# Substitutions in a minibinder against a DUF86 domain-containing protein

The target is a DUF86 domain-containing protein from Hyphomicrobiales.

Target sequence: MADRTVFRLQDIVDSIDKIDTLLDGNRFDDLYRDDVQRAAFERFLEILSEASKHIPEDLKKEEPSVPWSQIRGIGNHLRHAYHRVDFEILWNTWENGELAELKSAVMRMLEKISS

Starting minibinder: GDEEEERAKELRKKAIKAARAAIKKLLAATPGLSKVEQHDLGHAAMKAFRKRYDREADEHGEIRTEEDVERLLAEFLPELAEALQ

Co-folded model of the target and the binder:
């Protein structure tokens, strides 16, 4: 039953897990001032945003609590992440629980497809 | 900042990582939770722990050493376990 959708969903979960590990215990300014950690954070966000574009709309419609338009918009903020305001928006996607909600939704999708 | 601010930052990082490990272990040992439920409850518990840590550390000045972190976790984890029942 593995197909391209399953791999995309797994990429999202893996990227969120790496972001959680990277950011555990950091405050915004800690991350903003660390060029290496910022680059890693932005890389994982890029991966999950690109993968989310390929999730079938039928699956997305079953998860209306996920802010899909904000997840799609991560790419724009990444292009401007050297600006503090744009980087803060990216940070808040994690800090406000939006990535956690995305992971929960993707885990449910994986259970549907893999069962 | 100064040396005290840097030590507080490192202590917080250590506390958050310790809390995540302990919460994950508690949830994995709790009967009847699916993987999705473990994720959702783990996220909520981490948010609650960070809020409590920052209140104790920033507002009350009561978290200054690793022993203080251990005390906070020893208080937090039983509260979480009770809430899971």
């Amino acid at each position: 039953m593995a197909d391209r959708t399953v791999f995309r969903l797994q990429d999202i979960v893996d990227s969120i897990d790496k972001i959680d590990t990277l950011l555990d215990g950091n405050r915004f300014d800690d991350l903003y001032r660390d060029d290496v950690q910022r680059a890693a954070f932005e890389r994982f966000l890029e991966i999950l945003s690109e993968a989310s574009k390929h999730i079938p709309e039928d699956l997305k419609k079953e998860e209306p609590s996920v802010p899909w338009s904000q997840i799609r918009g991560i790419g724009n903020h990444l292009r401007h992440a050297y600006h503090r305001v744009d980087f803060e928006i990216l940070w808040n996607t994690w800090e406000n629980g939006e990535l956690a909600e995305l992971k929960s939704a993707v885990m449910r999708m994986l259970e549907k497809i893999s069962s | 900042g100064d040396e005290e601010e840097e030590r507080a930052k490192e202590l917080r990082k250590k506390a958050i990582k310790a809390a995540r490990a302990a919460i994950k272990k508690l949830l994995a040992a709790t009967p009847g939770l699916s993987k999705v439920e473990q994720h959702d409850l783990g996220h909520a518990a981490m948010k609650a722990f960070r809020k409590r840590y920052d209140r104790e550390a920033d507002e009350h000045g009561e978290i200054r050493t690793e022993e203080d972190v251990e005390r906070l976790l020893a208080e937090f984890l039983p509260e979480l376990a009770e809430a899971l029942q």

All structures and binding changes described here come from computational prediction, not from laboratory measurement.

## Step 1: R12D + K35F

I'd call R12D + K35F a heavy loser for predicted binding compared with the template, meaning the best design so far, here the starting one. In the binder's first helix, R12 lies against target R27 despite their shared charge and hydrogen-bonds to the backbone of target G25. Binder K35, in the second helix, only grazes target M107.

The variant cannot be placed reliably on the target. Aspartate lacks arginine's reach and hydrogen-bond donors, which makes R12D the likelier cause, though the two substitutions are not separated.

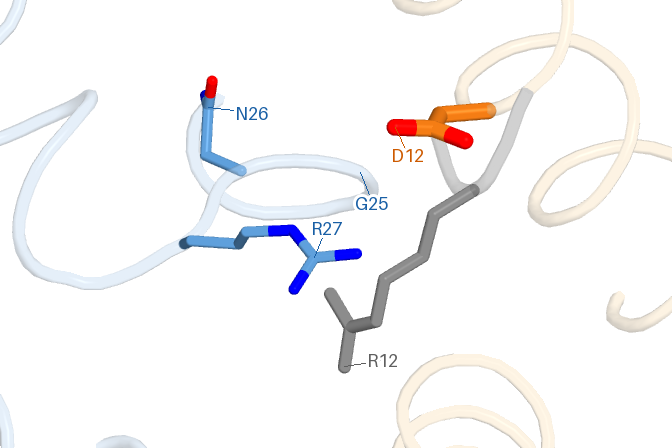
R12D near target G25, N26 and R27, with the old side chain in gray, the new one in orange and target residues in blue. Only one of the repeated predictions is pictured each time, with dashes for its possible hydrogen bonds; some don't hold up in repeat predictions, and the text doesn't count them.

## Step 2: R12Q + K13N

The predicted effect of R12Q + K13N on binding is a large reduction. Binder R12 and K13 both contact target G25 in the template, and without them no dependable arrangement emerges. The shorter, neutral amides may fail to reach this region, or the lost positive charge may matter near target D24 and D30.

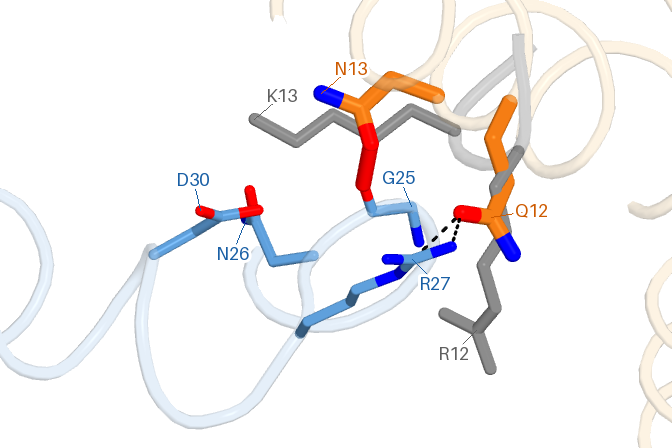
R12Q + K13N with target G25, N26, R27 and D30.

## Step 3: I16K

In the I16K variant, the modelled interaction is greatly weakened. Binder I16 rests against target D24 and G25, whereas the lysine version finds no convincing position on the target. A positive charge near an aspartate sounds attractive, but this spot probably calls for close nonpolar packing, which a flexible, charged side chain supplies poorly.

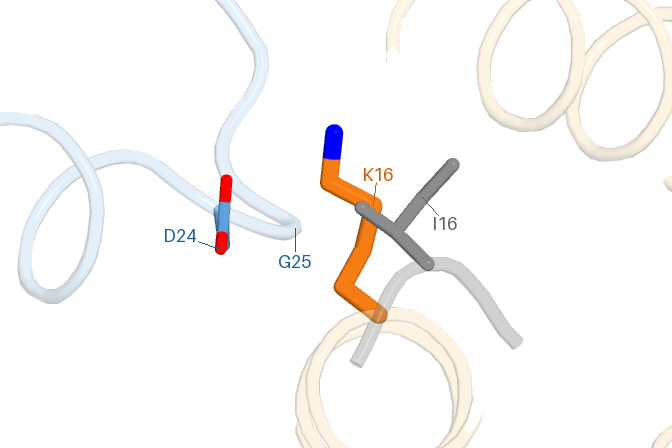
I16K beside target D24 and G25.

## Step 4: I16V + K35W

For I16V + K35W, predicted affinity is higher than the template's, and both substitutions are carried forward. Valine, one carbon smaller than isoleucine, keeps the contacts with target D24 and G25. Where binder K35 hardly reached target M107, W35 now lies across target M107, L110 and E111.

A broad aromatic ring suits methionine, leucine and the carbon stem of glutamate. Tryptophan is therefore a plausible source of the gain, although valine may contribute.

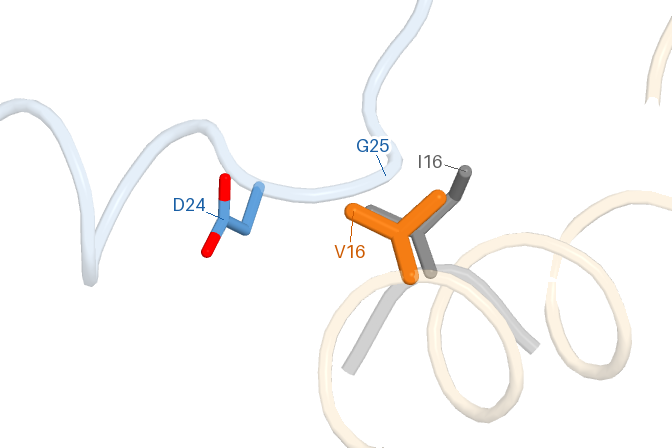
I16V beside target D24 and G25.

## Step 5: D40N + L77M

D40N + L77M is predicted to leave the design a stronger binder, and this variant becomes the template. Binder N40 keeps the hydrogen bond that D40 made to target S104, now without a negative charge. Position 77, in the binder's third helix, has no lasting target contact before or after.

Elsewhere, binder H39 gains a hydrogen bond to target S104, binder R20 settles against target T21, and binder R12 moves its hydrogen bond from the backbone of target G25 to that of D24. Binder V16 and V36 lose contact with target G25 and R108, respectively. The binder may be seated better overall, but neither substitution can be credited alone.

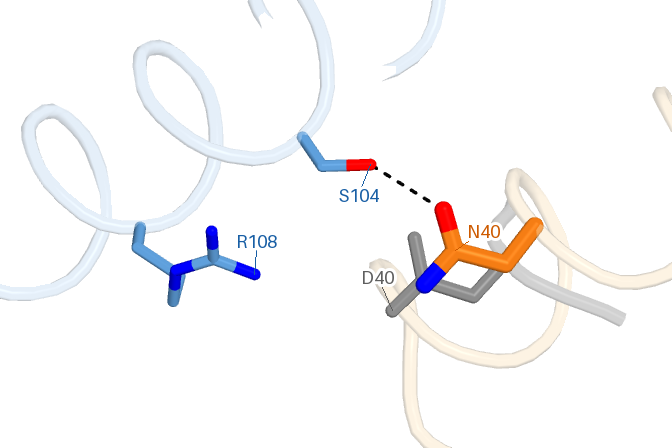
D40N with target S104 and R108.

## Step 6: H39Q

For the binder carrying H39Q, computed association is strongly disfavored relative to the template. Binder H39 nestles among target A100, K103, S104 and M107, hydrogen-bonding to the A100 backbone and to S104. Glutamine trades all this for a hydrogen bond to target K103, and binder W35 loses target L110.

New hydrogen bonds elsewhere, to the backbones of target D20 and W94, do not compensate. Histidine's ring seems to combine packing and hydrogen bonding in a way the flexible amide cannot.

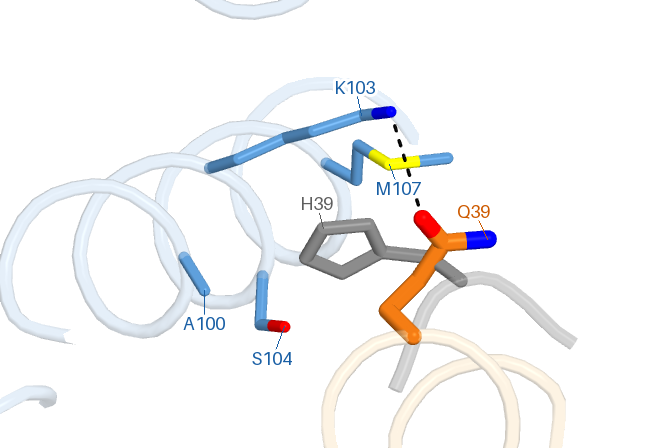
H39Q among target A100, K103, S104 and M107.

## Step 7: K9T + H39M

I'd call K9T + H39M a loser by a wide margin for predicted binding. Binder K9 forms a salt bridge with target D30, while the short, neutral threonine makes no steady contact. Binder M39 still touches target K103, S104 and M107, but loses A100 and histidine's hydrogen bonds. Binder N40 also releases target S104.

Packing alone may be insufficient at position 39, although the lost salt bridge could also account for the drop.

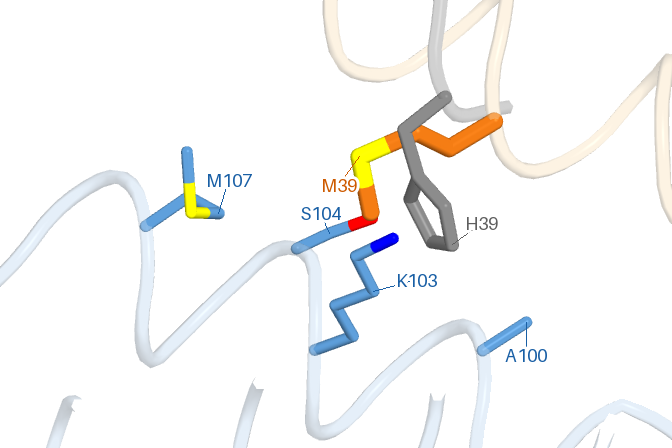
H39M among target A100, K103, S104 and M107.

## Step 8: A57K

Judged against the template, the computed effect of A57K on binding is about neutral, and it is not kept. Binder A57 just brushes target R27, and lysine makes no persistent contact. The position probably lies at the rim of the interface, where a long side chain can point into solvent.

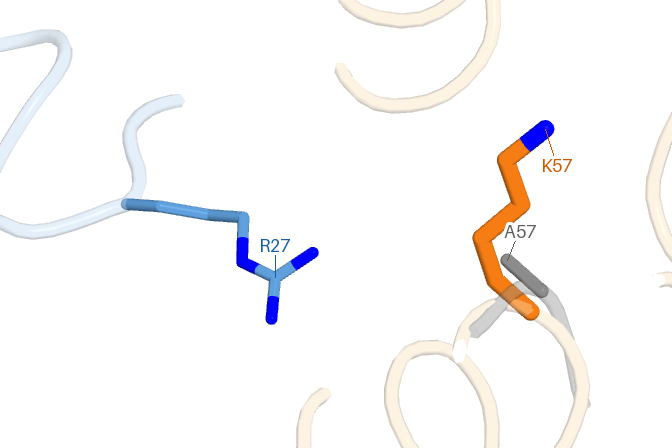
A57K near target R27.

## Step 9: H43F

In the H43F variant, the predicted interaction is strengthened, and F43 joins the template. Binder H43 touched only target A100, whereas phenylalanine also reaches target W94 and G97.

As the sole change, it earns the credit. Its larger, nonpolar ring likely fits the surface formed by a tryptophan and two small residues, which leave room for a close approach.

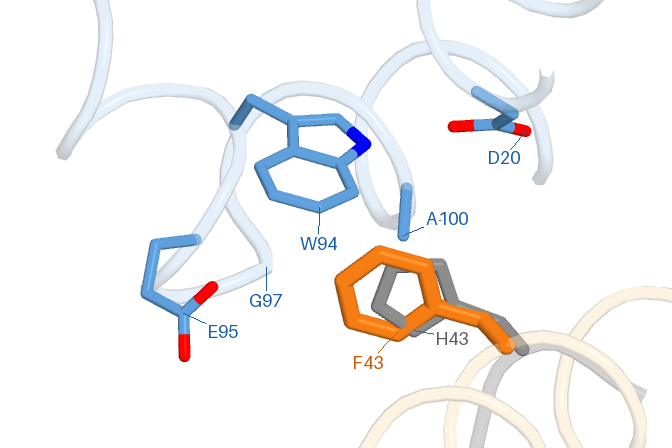
H43F with target D20, W94, E95, G97 and A100.

## Step 10: R50W

For R50W, predicted affinity is far lower than the template's. Binder R50, in the second helix, forms salt bridges with target D24 and E95 and lies against target D24 and W94. With tryptophan, no trustworthy complex is obtained. A bulky neutral ring cannot pair with those acidic residues, which probably explains the loss.

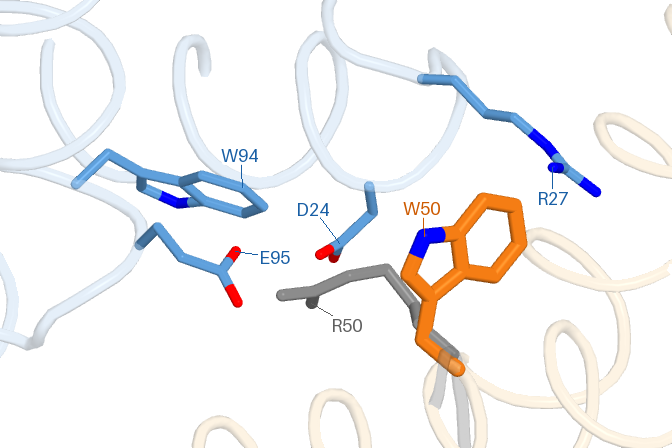
R50W, laid onto the earlier design's pose, with target D24, R27, W94 and E95.

## Step 11: V36S + F43W

V36S + F43W is expected to leave the design a weaker binder. Binder S36 touches target S104, as valine did. Binder W43 keeps target G97 and A100 but exchanges W94 for E95, and binder H39 loses its hydrogen bond to target S104.

Tryptophan may be too large to sit as phenylalanine does, though the serine could share responsibility.

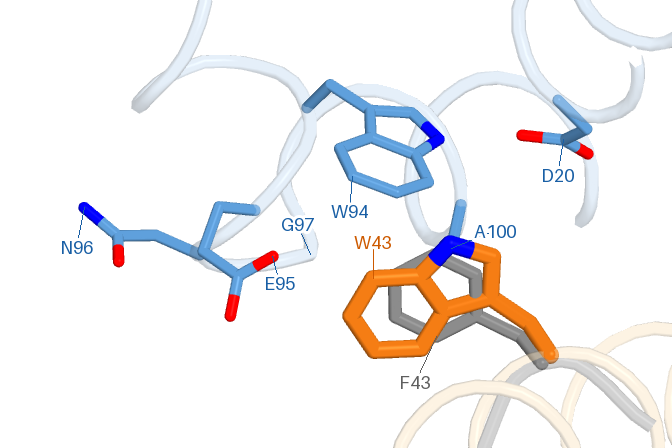
F43W with target D20, W94, E95, N96, G97 and A100.

## Step 12: R12Q + V36L

With R12Q + V36L, modelled association is heavily disfavored relative to the template. There, binder R12 bonds to the backbone of target D24 and leans on target R27, while binder V36 touches target S104. The variant's placement is too uncertain to read contacts from. R12Q also featured in step 2, which casts suspicion on it, but neither step tests it alone.

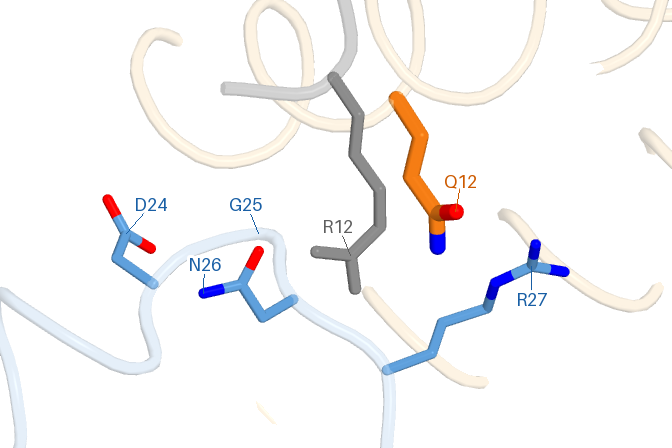
R12Q near target D24, G25, N26 and R27.

## Step 13: R12V

I'd call R12V a severe loser for predicted binding. Again no reliable complex forms, and this time only position 12 changes. Valine's short side chain cannot hydrogen-bond to the backbone of target D24 and is unlikely to reach along target R27. Together with the aspartate and glutamine variants, this suggests that arginine's length and charged, hydrogen-bonding tip outweigh any repulsion from R27.

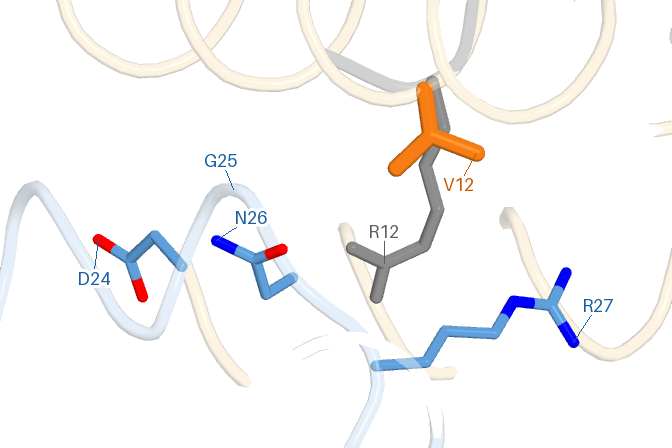
R12V, laid onto the earlier design's pose, with target D24, G25, N26 and R27.

## Step 14: R20K + D54Y

The predicted effect of R20K + D54Y on binding is a steep reduction. Binder K20 preserves the salt bridge to target D24, but gives up arginine's packing and backbone hydrogen bond with target T21. Binder Y54 still touches target R27 but cannot form aspartate's salt bridge.

Meanwhile, binder R12 shifts to target G25 and takes over the target D30 salt bridge from binder K9. Each substitution keeps only part of the old residue's role, so either could be costly.

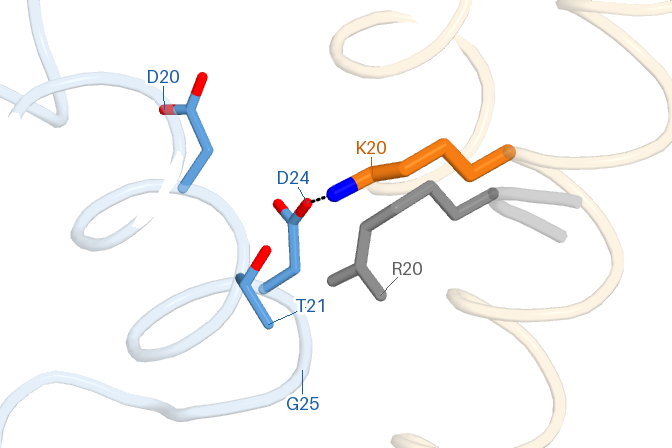
R20K with target D20, T21, D24 and G25.

## Step 15: H39N + F43H

In the H39N + F43H variant, the computed interaction is weakened. Binder N39 hydrogen-bonds to target K103 and S104 and lies against K103 and M107, but loses A100. Returning binder position 43 to histidine gives up target W94, undoing step 9.

The penalty is milder than that of H39Q, perhaps because asparagine retains some packing and the S104 bond. Its own cost cannot be separated from the reversion.

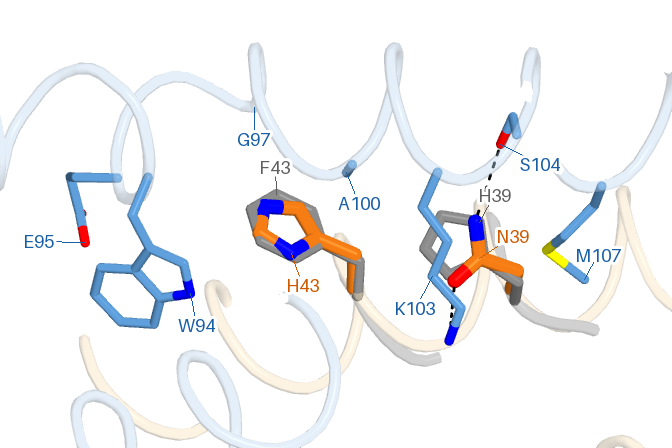
H39N + F43H with target W94, E95, G97, A100, K103, S104 and M107.

## Step 16: W35F + D58N

For W35F + D58N, expected affinity is much lower than the template's. The smaller ring of binder F35 only skims target M107 and no longer covers L110 or E111. Binder N58, being neutral, loses the salt bridge to target R27. Both changes look conservative, yet each removes a distinct interaction, and their shares of the loss are unknown.

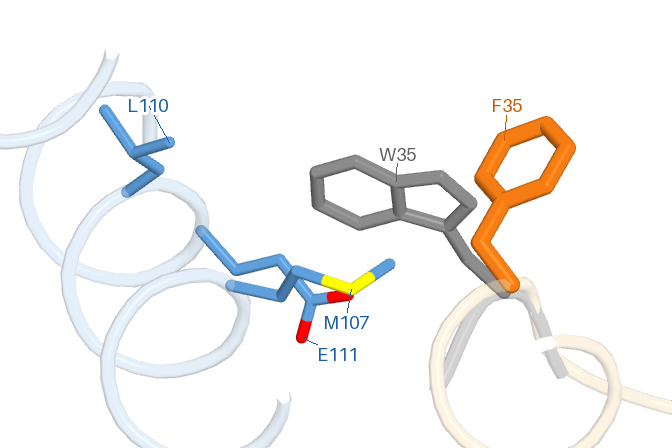
W35F with target M107, L110 and E111.

## Step 17: V16Y + D54W

V16Y + D54W leaves the design a far weaker binder in the prediction. Binder Y16 touches target G25 as well as D24, while binder W54 loses hold of target R27 altogether. Binder R12 and K9 rearrange as in step 14.

Both steps remove binder D54, so its salt bridge may help align this part of the interface. Crowding by the tyrosine is also possible.

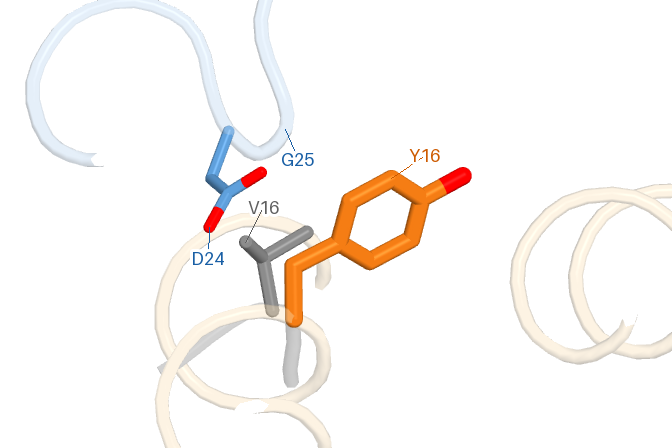
V16Y beside target D24 and G25.

## Step 18: H39D + D54E

For the binder carrying H39D + D54E, predicted association is sharply disfavored. Binder D39 gains a salt bridge to target K103 but loses target A100 and S104, and binder F43 slips off target W94. Binder E54 keeps its negative charge yet no longer holds target R27.

Complementary charge apparently needs suitable geometry too, although the paired substitutions obscure which matters more.

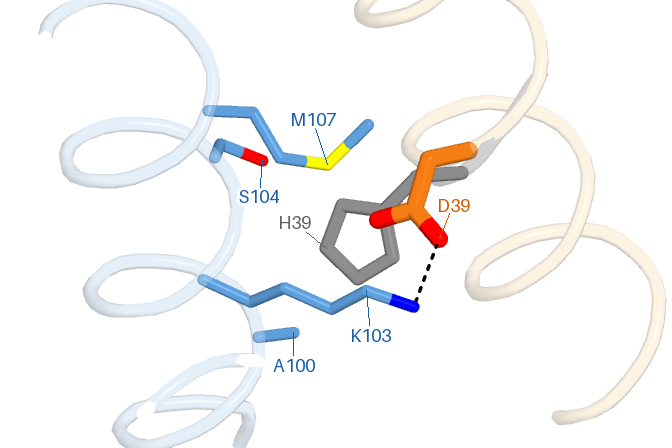
H39D among target A100, K103, S104 and M107.

## Step 19: K9Y

I'd call K9Y a major loser for predicted binding. Binder K9 lies against target D30 and forms a salt bridge with it, while the tyrosine variant has no well-defined position on the target. As with threonine in step 7, the positive charge is gone, suggesting that this pairing helps anchor the first helix.

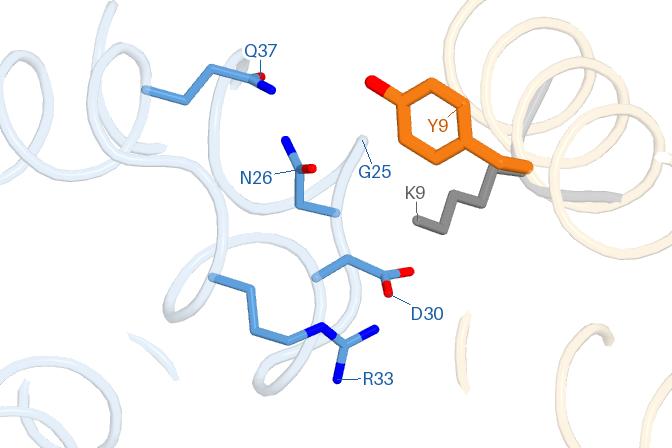
K9Y, laid onto the earlier design's pose, with target G25, N26, D30, R33 and Q37.

## The final design

The best design is the template from step 9, carrying I16V + K35W + D40N + H43F + L77M. Its predicted binding is far better than the starting design's, and its interface is modelled with confidence.

Final sequence: GDEEEERAKELRKKAVKAARAAIKKLLAATPGLSWVEQHNLGFAAMKAFRKRYDREADEHGEIRTEEDVERLLAEFMPELAEALQ

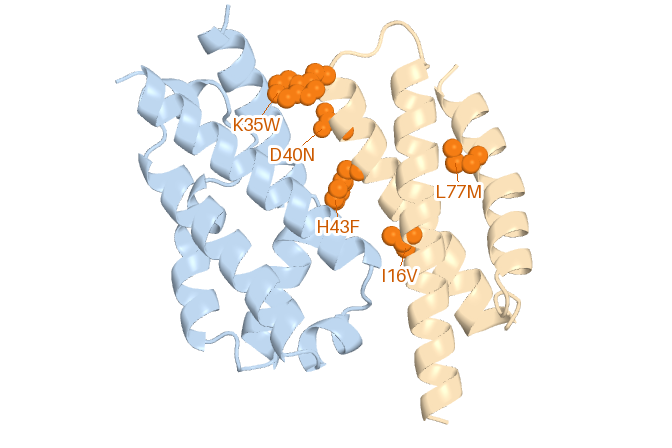
The final complex, with the target in pale blue, the binder in pale orange and side chains that differ from the start as orange spheres.

## What this target wants from a binder

Around target T21 to D30, the predictions favor precisely placed charges. Binder K9 pairs with target D30, binder R12 bonds to the target D24 backbone, and binder R50 spans target D24 and E95. Replacing any of these alone is very costly in the variants modelled. Paired substitutions also support, less directly, keeping binder R20 against target T21 and D24, and aspartates at binder positions 54 and 58 against target R27. Binder position 16 suits a compact nonpolar residue such as valine.

Along target W94 to E111, the predictions favor rings of particular sizes on the binder's second helix. These are tryptophan at 35 for target M107, L110 and E111, histidine at 39 for packing and hydrogen bonds around target A100 and S104, and phenylalanine at 43 for target W94, G97 and A100. Binder N40 and M77 are favored as a pair, though only N40 contacts the target.

The predictions argue against lysine at binder position 16, against replacing H39, and against trading salt bridges for aromatic bulk. Even conservative substitutions deserve caution where a contact depends on a side chain's exact length or shape.